# Variants of a nanobody against MazF

The starting design is a 122-residue nanobody modelled against the mRNA interferase MazF from Paenibacillaceae, with all three CDR loops touching the target.

Target sequence: MDKDPEISEIWTARIYFKGKVGKNKPRPVLIINFQEESGEYTIQEITSVKPKDPPTYYDGFKKVIEKWKESGLDEPSYVKCAPTNTHKVERVRLKDYIGITSEDDFEAIIEKIFDSRKLPK

Starting nanobody: QVQLVESGGGMVQPGGSLRLSCAASGFTFSKYAMSWVRRAPGKGPEWVSTILLYGGSTYYADSVKGRFTISRDNAKNTLYLQMNSLKPEDTALYYCARLFLQLGDEIVIGHWGQGTQVTVSS

Structure prediction before any mutation:
């Protein structure tokens, strides 16, 4: 791999989740920000686990990736948009490029991410 | 290298209009939410307006809503602020900024330009 991650791209990342010991599988993540001074990326978790019907509280933070196939994903997928699903990682944690989200998907995802936080309005 | 350069400031009378511009370079402009922030004499930074990526949703501080319009031209890597019905309390140094997300769940205004001065007085 000879490129650096760019905003709106999907990569695999090694992330340690709380309560998970000993195993760290690379998982798909969405690149949502990059801080040039620190060299750190802000990423959002992606899951293929669809919302239940009726949705749980946590399902309320899932945003569908409408064009998941065009974005390089193998199955219908969702961005988990809650603050607890956001991570800052160094470049070394971002392993393989998967693809890039459509402009419409990325805009909708970013809007949902911002709405889960205190936006200046 | 990320660069944001503001222009279009000046002196106007109350009720006047100005249009600010911000030229962006060194990053993929269309993929970032962008903001205007102002700093009045003797005061800290005050958020004015935000436009999401690709020219999406816009947001305004209550003090400027209805009078200011944020826009962007992604083909020209340029952010705009149209300011109408200007008041003396709008006098400030106006900055263009990229928004960042931080752990800890606040949106923080990050990289800034040098600012352009707006002065509203008789």
């Amino acid at each position: 791999m000879d490129k650096d991650p760019e905003i709106s791209e999907i990569w695999t990342a090694r992330i340690y989740f709380k309560g998970k010991v000993g195993k760290n599988k690379p998982r798909p993540v969405l690149i949502i920000n990059f801080q040039e001074e620190s060299g750190e990326y802000t990423i959002q978790e992606i899951t293929s686990v669809k919302p239940k019907d009726p949705p749980t509280y946590y399902d309320g933070f899932k945003k569908v990736i409408e064009k998941w196939k065009e974005s390089g994903l193998d199955e219908p997928s969702y961005v988990k948009c809650a603050p607890t699903n956001t991570h800052k990682v160094e470049r070394v944690r971002l392993k393989d490029y998967i693809g890039i989200t459509s402009e419409d998907d990325f805009e909708a995802i970013i809007e949902k991410i911002f709405d889960s936080r205190k936006l200046p309005k | 290298q990320v660069q944001l350069v503001e222009s279009g400031g000046g002196m106007v009378q109350p009720g006047g209009s100005l249009r600010l511009s911000c030229a962006a370079s060194g990053f993929t402009f269309s993929k970032y939410a962008m903001s205007w922030v102002r700093r009045a004499p003797g005061k800290g930074p005050e958020w004015v307006s935000t436009i999401l990526l690709y020219g999406g949703s816009t947001y305004y501080a209550d003090s400027v809503k209805g009078r200011f319009t944020i826009s962007r031209d992604n083909a020209k890597n340029t952010l705009y602020l149209q300011m109408n019905s200007l008041k003396p309390e709008d006098t400030a140094l106006y900055y263009c900024a990229r928004l960042f997300l931080q752990l800890g769940d606040e949106i923080v205004i990050g990289h800034w330009g040098q600012g352009t001065q707006v002065t509203v007085s008789s």

Numbering is sequential along each chain rather than by antibody convention, and residues are the binder's unless marked as the target's. CDR1 lies against target I7 and S8, CDR2 follows the helix bearing target E107, I110 and F114, and CDR3 reaches target E36, T86 and K88. A33, L52, L99 and L101 converge on target F114.

All structures and outcomes here come from computation, not experiment. Each mutant is made from, and compared with, the best design so far, called the template.

1. If you try D105P, what do you anticipate for binding? A predicted improvement. In CDR3, D105 has no steady partner, whereas P105 forms a backbone hydrogen bond with target K118, as I107 now does too. Proline may hold the loop in a shape suited to this pairing. The mutant becomes the template.

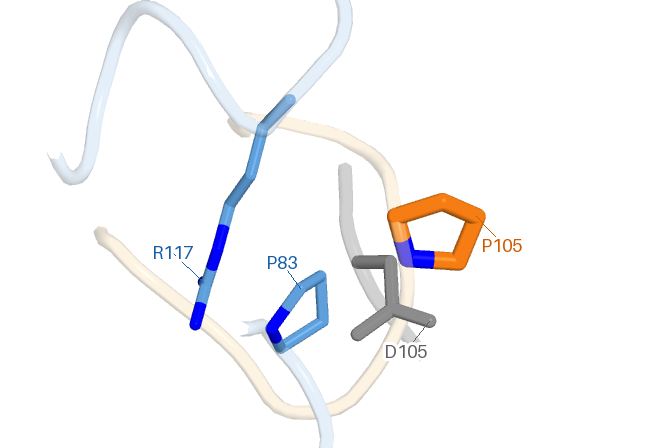
D105P near target P83 and R117, with the old side chain gray, the new one orange and target residues blue. Here and below, any dashes link polar atoms that lie close in one sampled model; only those that persist from model to model count as bonds in the text.

2. What does Y54D do to binding? It is predicted to impair it. The CDR2 tyrosine rests against target E103, F106 and E107. Aspartate keeps only the last contact, bringing two negative charges together, and the pose shifts. Lost ring contact and repulsion may both contribute.

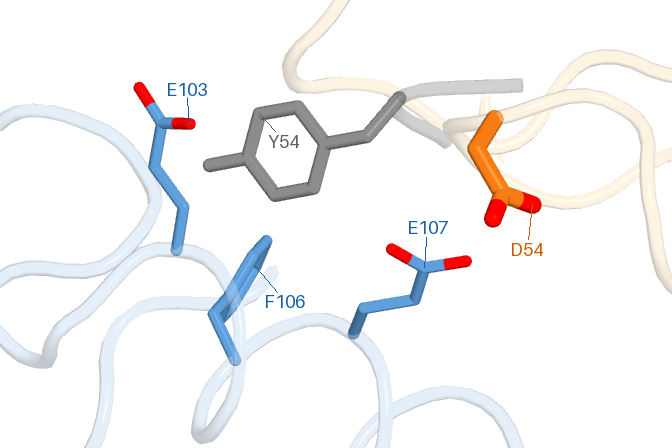
Y54D beside target E103, F106 and E107.

3. Is Y54S with F100D better, worse or equivalent? Equivalent, by prediction. S54 trades the ring's contacts for hydrogen bonds to target E107, while position 100 in CDR3 moves from target Q35 to N33. The edits could be individually neutral or could cancel. The template stays.

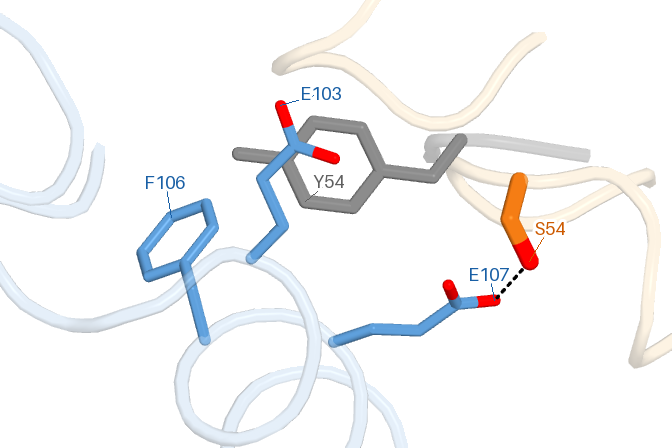
Y54S beside target E103, F106 and E107.

4. Is the mutant with A33I and Y54S predicted to be the better binder? Yes. In CDR1, I33 keeps alanine's contact with target F114 and adds target I110, plausibly covering more hydrophobic surface. S54 again hydrogen-bonds to target E107. Neither edit is tested alone, and both are carried forward.

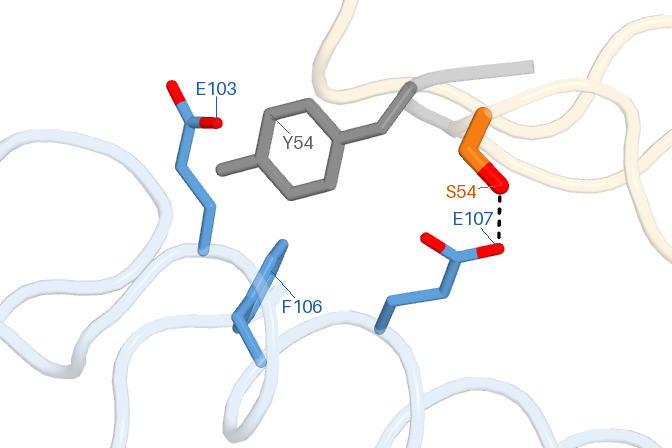
Y54S with target E103, F106 and E107.

5. What is the likely effect of L101V? A predicted loss in binding. In CDR3, L101 spans target I110, I113 and F114, but valine reaches only target I113. The shorter side chain apparently leaves this hydrophobic patch underfilled.

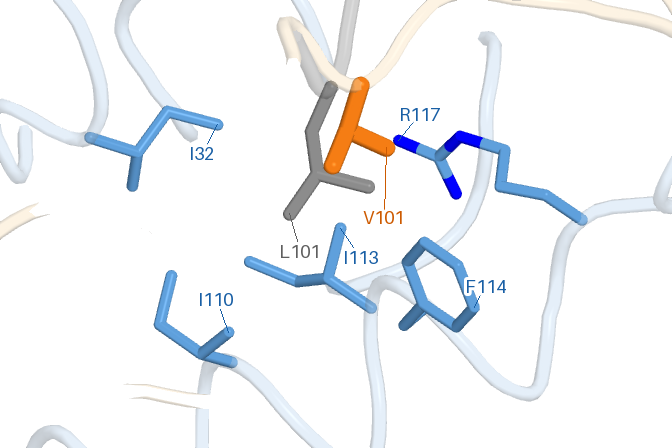
L101V among target I32, I110, I113, F114 and R117.

6. Does T50M with Q102S enhance affinity over the template? No, predicted affinity falls sharply. M50 in CDR2 keeps contact with target F114 and adds target L119. In CDR3, Q102's backbone hydrogen bond to target R117 gives way to glancing contacts. L52 and L53 also lose hydrophobic contacts, perhaps through crowding by methionine, but either edit could be responsible.

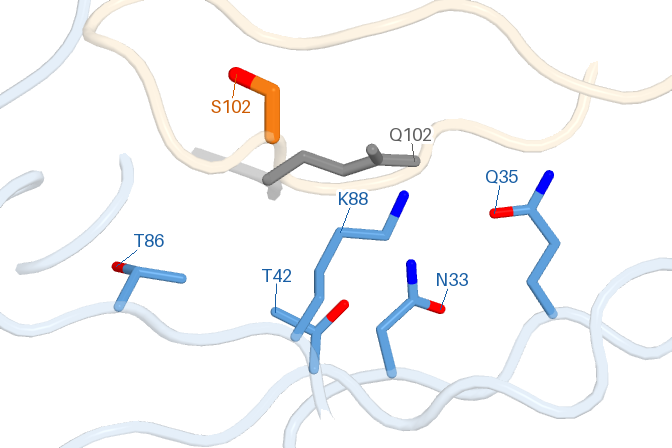
Q102S near target N33, Q35, T42, T86 and K88.

7. What would you anticipate from Q102R with I107T? A large predicted decline. R102 only grazes target R117, without the earlier hydrogen bond. I107 lies against target F114 and R117 through L119 and pairs with the backbone of target K118, while the smaller, polar threonine holds none of these. The pose shifts, suggesting that CDR3 has lost an anchor.

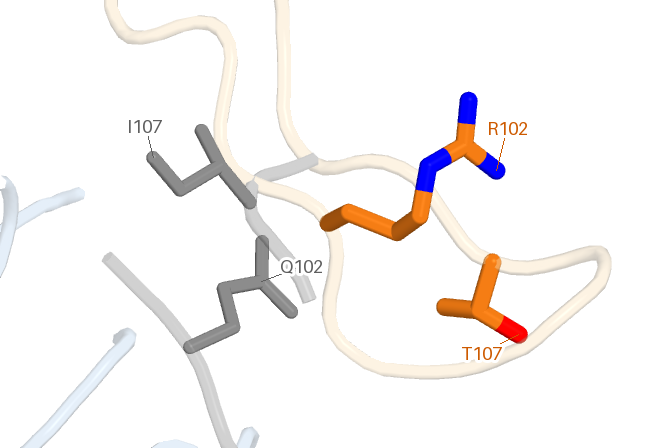
I107T and Q102R, with the old binder laid onto the new pose.

8. How does I107G affect binding? It impairs modelled binding. Glycine gives up all the isoleucine's steady contacts, and the backbone hydrogen bonds from Q102 and G104 to target R117 go too. The side chain probably both covers the target and braces the loop.

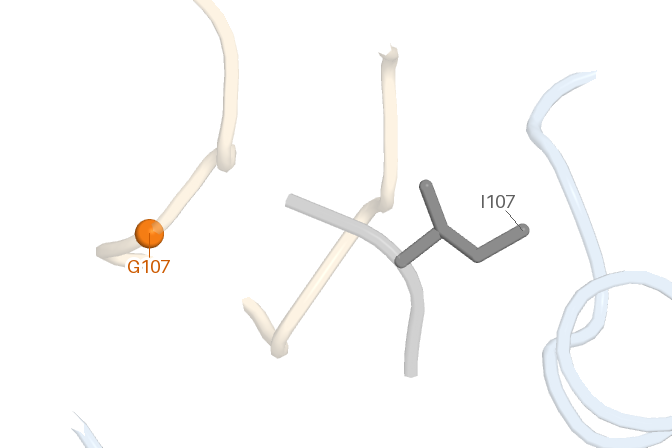
I107G, with the old binder laid onto the new pose.

9. Does L101V with G104F make a better, worse or equivalent binder? A far worse one, by prediction. F104 reaches target I113, F114, R117 and L119, but glycine's backbone hydrogen bond to target R117 disappears, V101 has no steady contact, and the pose shifts. The ring may displace the loop from the patch that L101 occupies in the template.

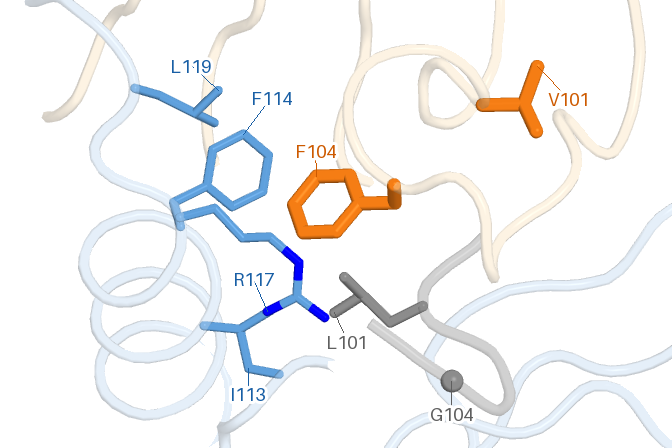
L101V and G104F near target I113, F114, R117 and L119, with the old binder laid onto the new pose.

10. Is S54D with R98Q predicted to bind better? No, comparably. D54 swaps hydrogen bonds to target E107 for a like charge beside it, and Q98 in CDR3 loses the salt bridge to target E36. L103 gains contact with target K88, but the contacts do not explain why the losses cost so little. The template stays.

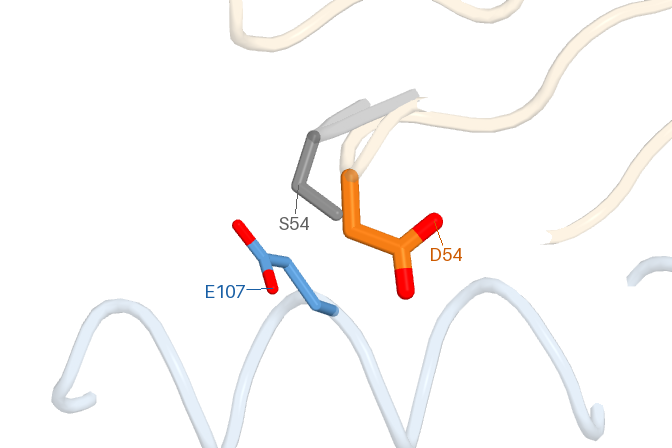
S54D beside target E107.

11. What is L103P likely to do? It brings a predicted gain in binding. Leucine touches target T86 and H87, and proline extends this to target K88. Y32 gains a hydrogen bond to the backbone of target F34, although I107 loses its bond to target K118. A stiffer CDR3 may fit the target strand better. This mutant becomes the template.

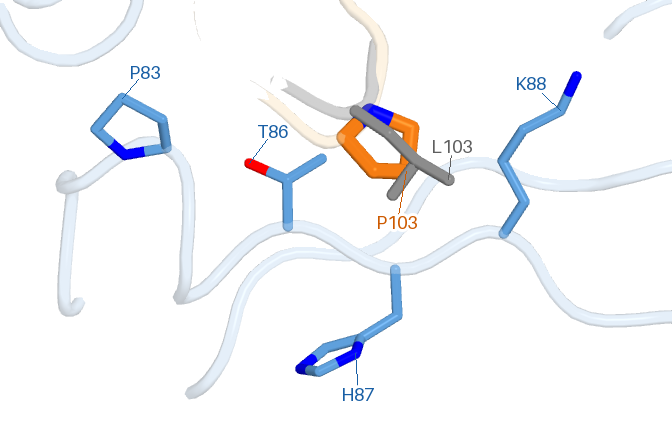
L103P against target P83, T86, H87 and K88.

12. Does G104P show enhanced affinity over the template? No, computed affinity is comparable. Proline has no amide hydrogen to donate, and glycine's backbone bond to target R117 is lost, along with that from P105 to target K118. Added rigidity might compensate. The edit is not kept.

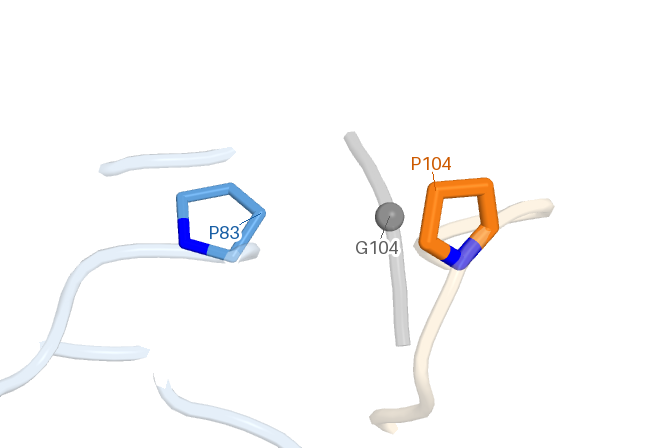
G104P near target P83.

13. If you try L101V with P105G, what should follow? A predicted decline. V101 retains target N33 and I113 and adds target R117, but loses target I32, T42 and F114. G105 only brushes the target and lacks proline's backbone bond to target K118. Shorter reach and a looser loop could both matter.

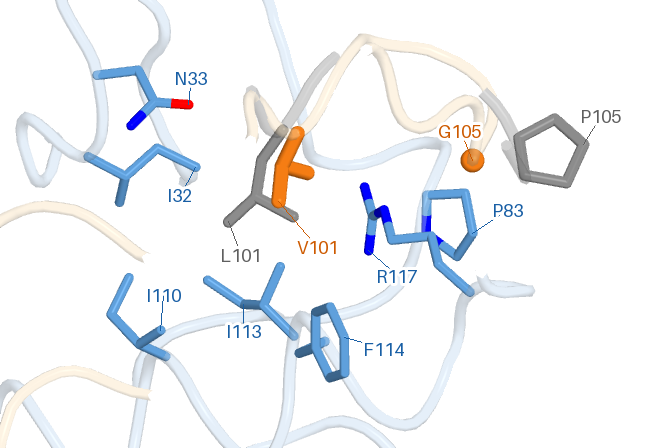
L101V and P105G among target I32, N33, P83, I113, F114 and R117.

14. What do L99I and E106G do to binding? They leave it essentially unchanged in the prediction. Within CDR3, I99 loses leucine's contact with target F114, while G106 turns a faint contact with target R117 into a backbone hydrogen bond. These changes may balance, and neither edit is kept.

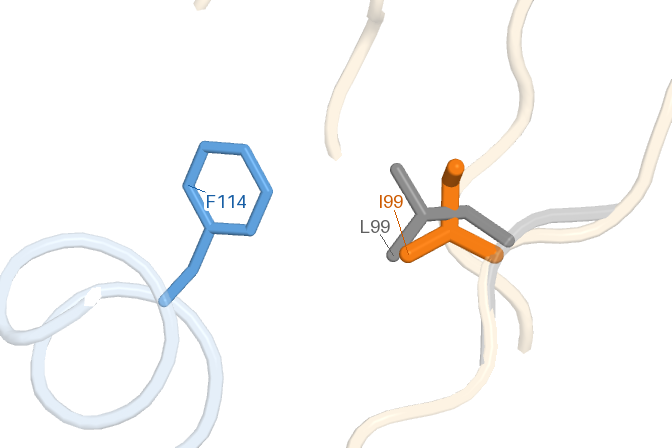
L99I near target F114.

15. How does G26R with P103D rate: better, worse or equivalent? It is predicted to be far worse. In CDR1, R26 loses a marginal contact with target E36. D103 keeps target T86 and K88 but loses target H87, and hydrogen bonds from Y32 and L101 to target F34 and N33 disappear. Losing proline's constraint is a plausible cause, though the arginine may contribute.

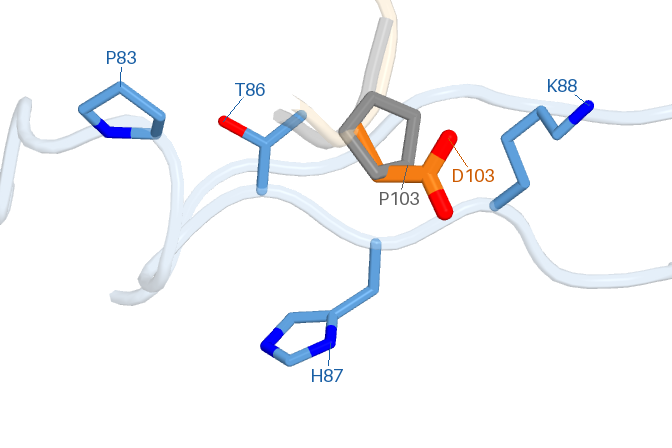
P103D beside target P83, T86, H87 and K88.

16. Is the mutant with F100D and L101F predicted to be the better binder? Yes. F101 retains leucine's contacts and backbone hydrogen bonds and adds target I110 and R117, so the ring appears to fill the patch more fully. D100 keeps target N33 and releases target Q35, while I107 regains its backbone bond to target K118. The gain belongs to the pair, and both enter the template.

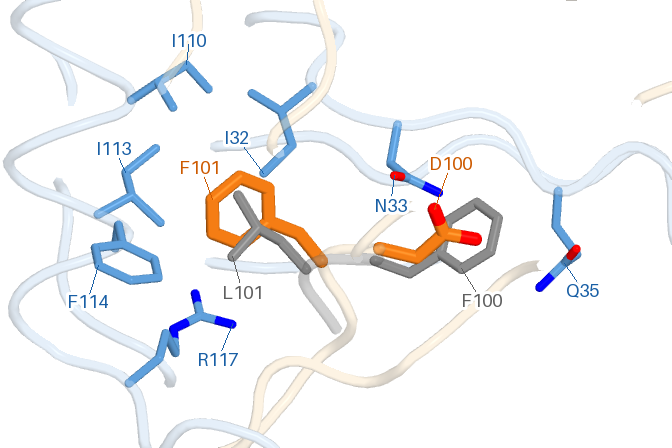
L101F and F100D among target I32, N33, Q35, I110, I113, F114 and R117.

17. What is the likely effect of F101G with I109M? A large predicted loss in binding. G101 keeps only a backbone hydrogen bond to target N33, and M109, later in CDR3, loses isoleucine's contact with target P120. The pose shifts. Emptying the hydrophobic patch probably contributes, though the edits are not separated.

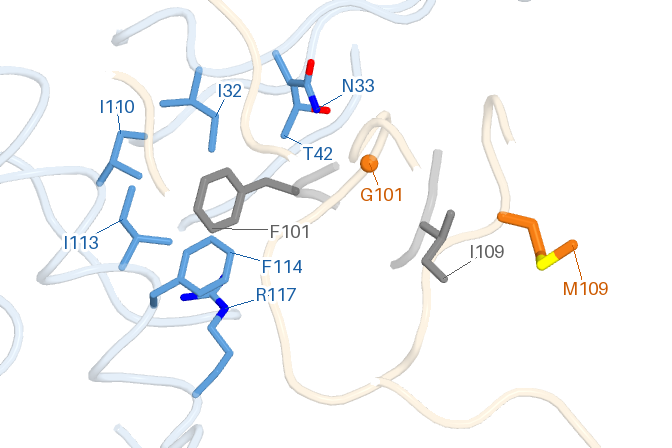
F101G and I109M near target I32, N33, T42, I110, I113, F114 and R117, with the old binder laid onto the new pose.

The best design is mutant 16, carrying A33I, Y54S, F100D, L101F, L103P and D105P. It is predicted to bind far better than the start, with a confidently modelled interface.

Final nanobody: QVQLVESGGGMVQPGGSLRLSCAASGFTFSKYIMSWVRRAPGKGPEWVSTILLSGGSTYYADSVKGRFTISRDNAKNTLYLQMNSLKPEDTALYYCARLDFQPGPEIVIGHWGQGTQVTVSS

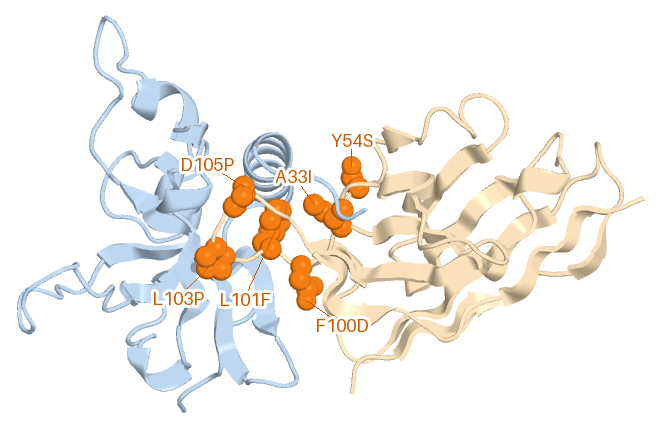
The final complex, with the target pale blue, the binder pale orange and side chains that differ from the start as orange spheres.

The predictions favor a binder that covers the hydrophobic surface around target I32, I110, I113 and F114. That calls for a large nonpolar side chain at 101, phenylalanine in the best design, alongside I33, L52 and L53. They also favor isoleucine at 107 against target F114, R117 and L119, proline at 103 against target T86 through K88, and proline at 105, where the backbone meets target K118.

Serine at 54 suits target E107, while aspartate there fares worse than tyrosine but is tolerated in place of serine alongside R98Q. Positions 98, 99, 100 and 106 appear more forgiving, though only paired edits test them. The predictions argue against shrinking 101 or 107, and advise caution with a bulky ring at 104, aspartate at 103 or replacing Q102, each seen only in pairs that fare far worse.